Side chains at the interface between an antibody Fv and a sulfur carrier protein

The target is the molybdopterin synthase sulfur carrier subunit: MKILLFGIAKDIAGAPVIQVDAPVAKVAALKEHLYQQYPRLRELKSCMIAVNKVYATDDAALQPDDEIAVIPPVSGG

The starting binder is an antibody Fv with heavy and light variable domains: VH: QVQLVQSGAEVKKPGASVKVSCKASGYTFTDYILHWVRQAPGQGLEWVGWIDPYLDFSFYAQKFRGRVTMTRDTSISTAYMELSRLRSDDTAVYYCARVLSDYSMDDLAYWGRGTLVTVSS VL: QAVLTQPPSVSGAPGQRVTISCTGSSSNNIEDYDVHWYQQLPGTAPKLLIYGDDERPSGVPDRFSGSKSGTSASLAITGLQAEDEADYYCQSIDENSMEVVFGGGTQLTVL

Binder residues carry the prefix H: or L:, while target residues have none, and numbering runs sequentially along each chain. Every structure and binding outcome here is a computer prediction, not a measurement.

The site includes a largely hydrophobic patch on the target's strands, formed by Leu4, Phe6, Met48, Ala69 and Ile71 and bordered by the charged Lys53 and Glu67. Nearby are a helix carrying Ile8, Lys10 and Asp11, and a tail running from Pro72 to Gly77. In the starting design, CDR-H2 gathers around Phe6, while CDR-H3 and the light chain meet the tail.

Does the binder bind the target better with H:F57Y? Yes, it is predicted to bind far better. In CDR-H2, the tyrosine lies against Leu4, Phe6, Lys53, Glu67 and Ala69, just as the phenylalanine does. Elsewhere, H:Phe59 gains contact with Lys53, H:Leu100 and H:Tyr103 reach Gly76, and H:Met105 loses its packing against Val74. A ring with a hydroxyl plausibly suits this border between hydrophobic and charged surface, though the ring's unchanged neighbours do not explain so large a gain. This variant becomes the current lead.

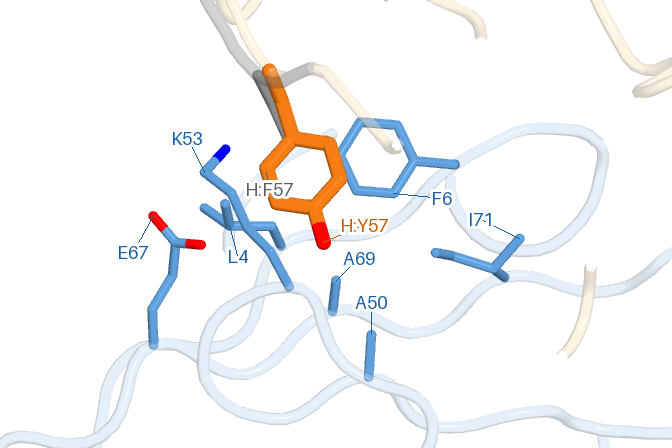
H:F57Y near Leu4, Phe6, Lys53 and Glu67, with the old side chain in gray, the new one in orange and target residues in blue. Only one of the repeated predictions is pictured each time, with dashes for its possible hydrogen bonds; the discussion ignores those that don't recur across predictions.

What happens to binding if we introduce H:D106T and L:H36Q? Predicted binding increases. In CDR-H3, H:Asp106 has no stable contact in the current lead, whereas threonine rests against Pro73. Position L:36, in CDR-L1, only grazes Ser75 with either side chain, but L:Asp34 and the backbone of L:Gly52 gain hydrogen bonds to that serine. An uncharged residue may sit more easily beside the proline, although neither substitution can be credited alone. Both are carried forward.

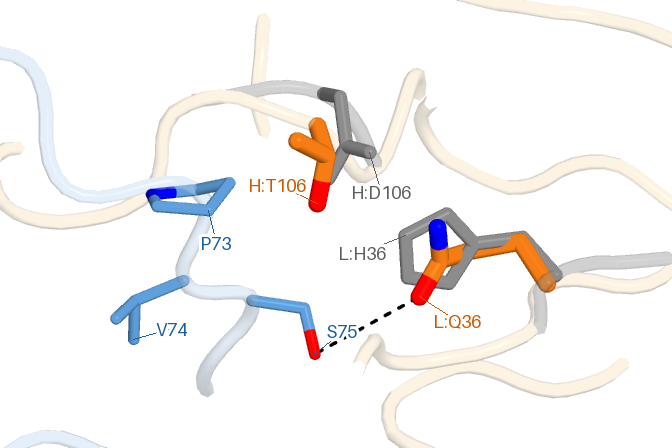
H:D106T and L:H36Q beside the target's Pro73, Val74 and Ser75.

Would ordering H:D52T give us a better binder than the current lead? No, the prediction is a far worse binder. Aspartate and threonine both touch Phe6 from this CDR-H2 position. Nearby H:Tyr54 gains contacts with Phe6, Lys10 and the Leu5 backbone, while L:Met98 loses Ile71. The branched threonine may disturb the loop's shape, but the contacts give no clear cause.

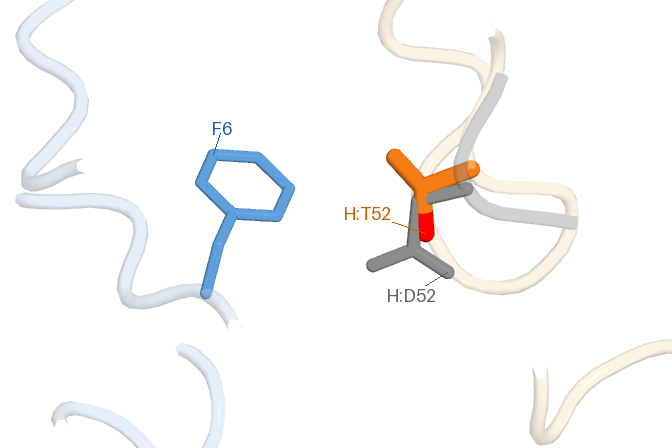
H:D52T next to the target's Phe6.

Does the binder do better with H:D52F instead? No, modelled binding is worse. Phenylalanine keeps the Phe6 contact and adds Lys10, and H:Met105 picks up Ile71 and Pro72. Since both replacements fare poorly despite new contacts, aspartate's charge or shape may matter more than extra packing. H:Asp52 stays.

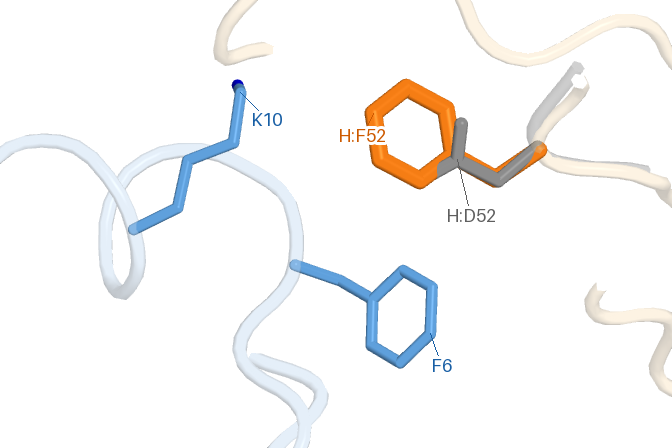
H:D52F with the target's Phe6 and Lys10.

What happens to binding with H:W50V and L:E95I together? It is predicted to fall sharply. H:Trp50 in CDR-H2 covers Phe6 and Ile71, and valine holds on to neither. In CDR-L3, L:Glu95 only brushes Met48 and Tyr55, and isoleucine brushes just Tyr55. H:Asp52 gains a salt bridge to Lys10, but contacts with Gly7, Met48 and Pro73 are lost elsewhere. Removing the broad ring is the likelier cause, though the pair cannot prove it.

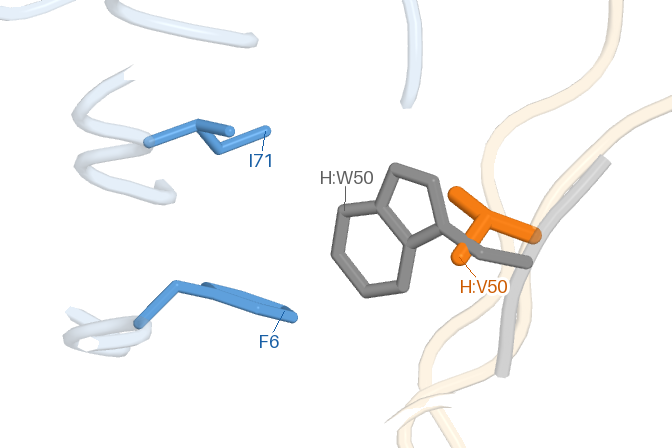
H:W50V facing the target's Phe6 and Ile71.

Would ordering H:S58D with H:Y103H give us a better binder? No, we would expect an equivalent one. In CDR-H2, aspartate turns a glancing contact with Lys53 into a salt bridge. In CDR-H3, histidine keeps tyrosine's packing and backbone hydrogen bond with Ile8, but trades its contacts with Gly76 and Gly77 for a hydrogen bond to Asp11. Gains and losses may cancel, or each may be small. The current lead stands.

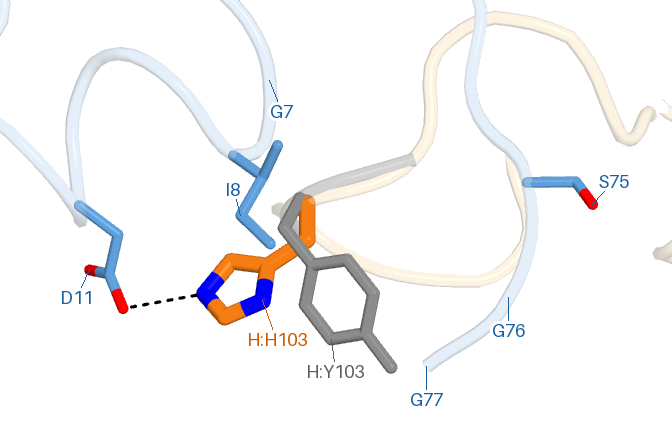
H:Y103H among the target's Ile8, Asp11, Gly76 and Gly77.

Is the target bound better with H:Y54I and H:F59N? No, computed binding is far worse. These CDR-H2 rings rest on Pro16 and Lys53 respectively, and neither replacement keeps a lasting hold on the target. L:Tyr33 also loses Met48. The reach of an aromatic ring probably matters at one or both positions.

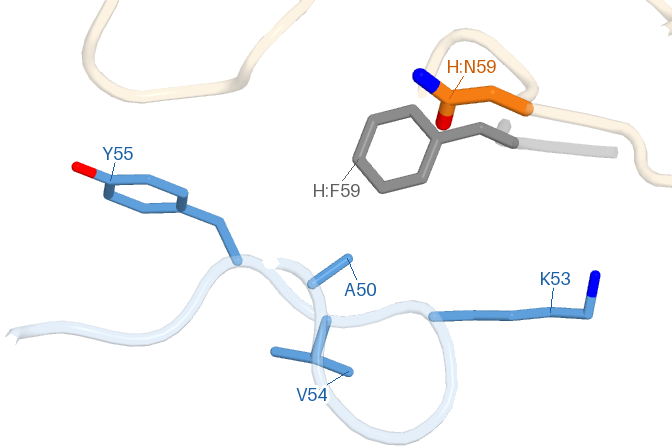
H:F59N near the target's Ala50, Lys53, Val54 and Tyr55.

If we introduce H:Y57E and H:S101T, what happens to binding? The prediction is a steep decrease. Glutamate still touches Leu4 and Phe6 and forms a salt bridge with Lys53, but it loses Ala69 and brings its negative charge close to Glu67. In CDR-H3, serine and threonine both merely skim the end of the tail. Repulsion and the missing ring plausibly outweigh the salt bridge, although the threonine is not tested alone.

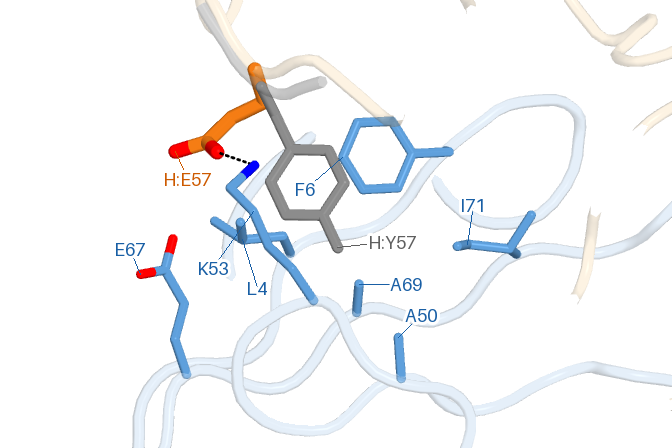
H:Y57E with the target's Leu4, Phe6, Lys53, Glu67 and Ala69.

Would H:Y57I with L:D94K be a better binder to order? No, it is predicted to be far worse. In the current lead, H:Tyr57 spans the strand patch and its charged edge, while L:Asp94 in CDR-L3 hardly meets Met48. The variant cannot be placed reliably on the target, so its contacts are unknown. Losing the ring would fit the previous result, but the light-chain charge reversal could also contribute.

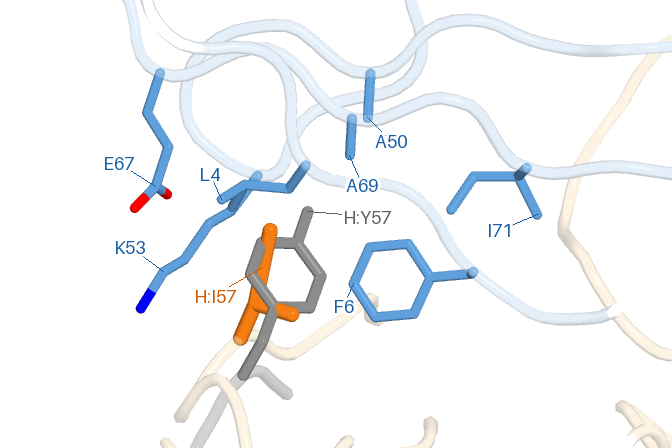
H:Y57I shown with the target's Leu4, Phe6, Lys53 and Glu67.

Does the binder bind better with H:T106L and L:M98L? No, modelled binding is about the same. H:Leu106 meets Pro73 as threonine does, and L:Leu98 in CDR-L3 keeps methionine's contacts with Met48, Tyr55 and Ile71. H:Phe59 adds Ala50 and Val54, and H:Ser101 hydrogen bonds to the Gly76 backbone, without evident benefit. The leucines seem to do the same jobs as the residues they replace, and neither is kept.

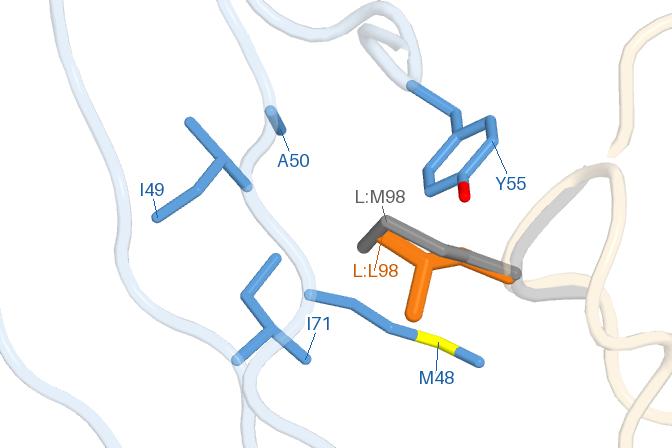
L:M98L beside the target's Met48, Tyr55 and Ile71.

What does introducing H:S101I do to binding? Predicted binding stays put. Serine lightly touches Gly76 and Gly77, whereas isoleucine sits against Gly76. Along CDR-H3, H:Tyr103 lets go of both glycines, and H:Ser104 exchanges its Ser75 contact for a hydrogen bond to the Gly76 backbone. The loop appears to swap one grip on the tail for another, and the current lead is unchanged.

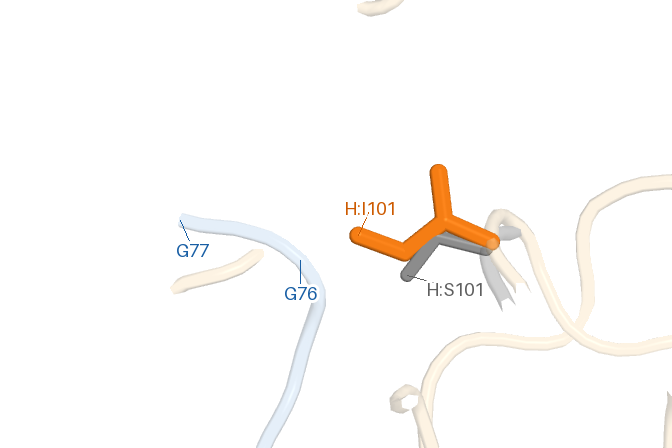
H:S101I near the target's Gly76 and Gly77.

Would ordering H:L55N improve on the current lead? No, the two are computed to be about equivalent. Leucine in CDR-H2 touches Phe6 and Pro16, while asparagine keeps only Phe6, and H:Phe59 gains Val54. This position apparently tolerates a polar side chain, even beside a hydrophobic patch. Leucine stays.

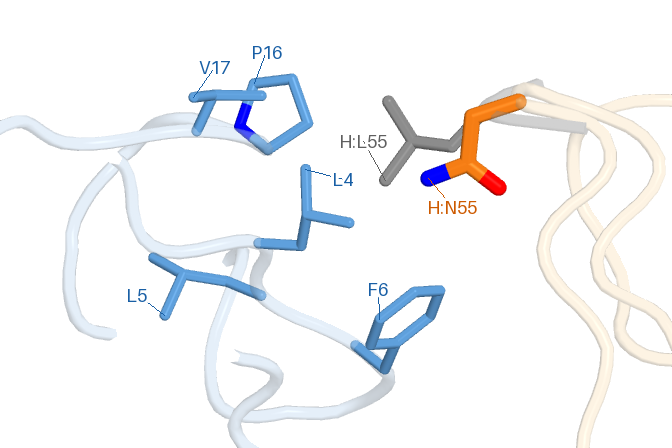
H:L55N with the target's Leu4, Phe6 and Pro16.

Does H:M105W make the binder bind better? No, it is predicted to bind far worse. This CDR-H3 methionine lies against Phe6 and Gly7, and its backbone hydrogen bonds to that of Val74. Tryptophan gives up all of these and touches Ile71 and Pro73 instead. Its loop neighbours also lose their packing against Ile8, Pro73 and Ser75. The rigid, bulky ring probably cannot fit where the flexible methionine does, and so displaces the loop.

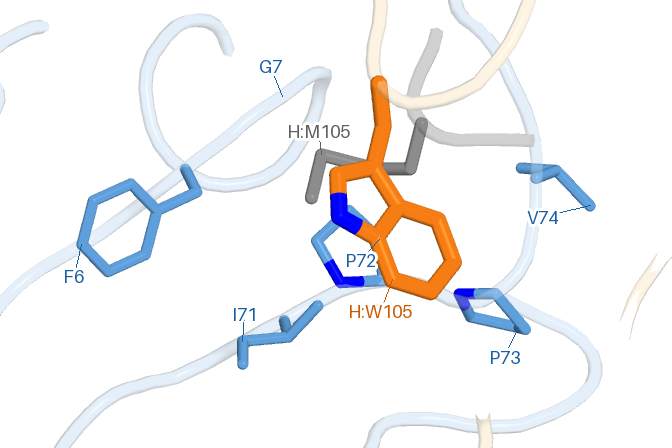
H:M105W among the target's Phe6, Gly7, Ile71, Pro73 and Val74.

What happens when H:W50K and L:I93Y go in together? Computed binding drops steeply. In the current lead, the tryptophan covers Phe6 and Ile71, and L:Ile93 in CDR-L3 contacts Met48 and Pro73. No dependable bound arrangement emerges for the variant, so there are no new contacts to compare. A charge against hydrophobic surface could be responsible, as could crowding by the tyrosine.

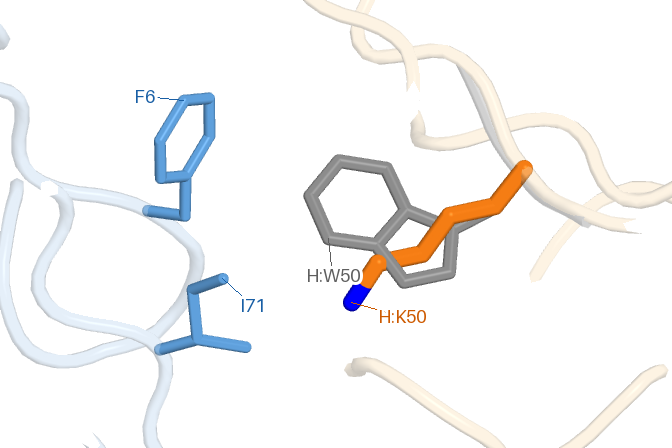
H:W50K near the target's Phe6 and Ile71, with the variant overlaid on the current lead's pose.

Would ordering L:M98A give us a better binder than we have now? Yes, the prediction is a better binder. Alanine keeps methionine's contacts with Met48 and Tyr55 but no longer reaches Ile71. H:Phe59 now meets Ala50 and Ile71, and H:Ser101 hydrogen bonds to the Gly76 backbone. A small side chain in CDR-L3 may leave room for the heavy-chain ring to settle. That would also fit the lack of gain in the leucine variant, where L:98 still reaches Ile71. This substitution is kept.

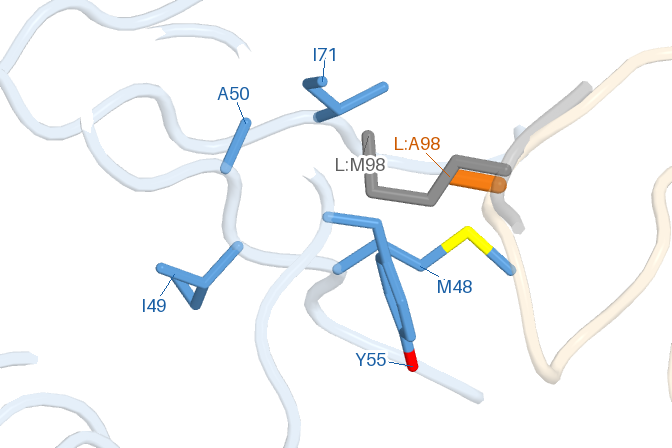
L:M98A beside the target's Met48, Ala50, Tyr55 and Ile71.

The best design overall combines H:F57Y, H:D106T, L:H36Q and L:M98A. It is predicted to bind far better than the start, with a confidently modelled interface.

Its sequence is: VH: QVQLVQSGAEVKKPGASVKVSCKASGYTFTDYILHWVRQAPGQGLEWVGWIDPYLDYSFYAQKFRGRVTMTRDTSISTAYMELSRLRSDDTAVYYCARVLSDYSMTDLAYWGRGTLVTVSS VL: QAVLTQPPSVSGAPGQRVTISCTGSSSNNIEDYDVQWYQQLPGTAPKLLIYGDDERPSGVPDRFSGSKSGTSASLAITGLQAEDEADYYCQSIDENSAEVVFGGGTQLTVL

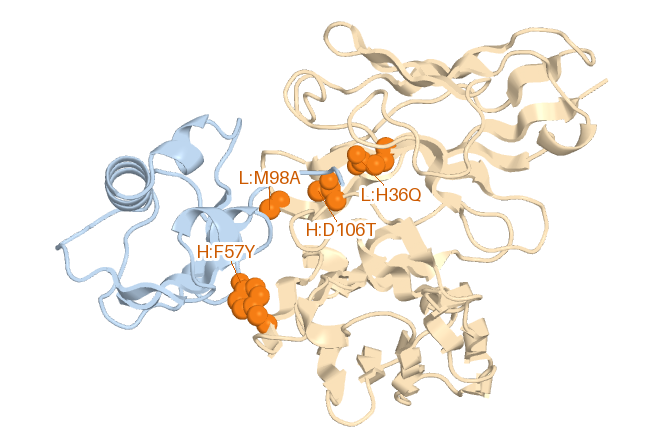
The whole final complex, with the target in pale blue, the binder in pale orange and side chains that differ from the start as orange spheres.

Against this target, the predictions favor aromatic cover over the strand patch: tryptophan at H:50 on Phe6 and Ile71, and tyrosine at H:57 where the patch meets Lys53 and Glu67. The rings at H:54 and H:59 also look worth keeping, though for them and for H:50 the evidence comes from paired substitutions. Alongside the rings, the favored residues are aspartate at H:52 and a small alanine at L:98.

Along the tail, the predictions favor methionine at H:105, with its backbone bonded to Val74, and an uncharged residue at H:106 against Pro73, accompanied by glutamine at L:36, which hydrogen bonds to Ser75 in the final model. Positions H:55 and H:101 appear more forgiving. The changes to avoid, on these predictions, are stripping rings from CDR-H2, putting threonine or phenylalanine at H:52, forcing bulk into H:105, and pairing an acid with Lys53 where it also crowds Glu67.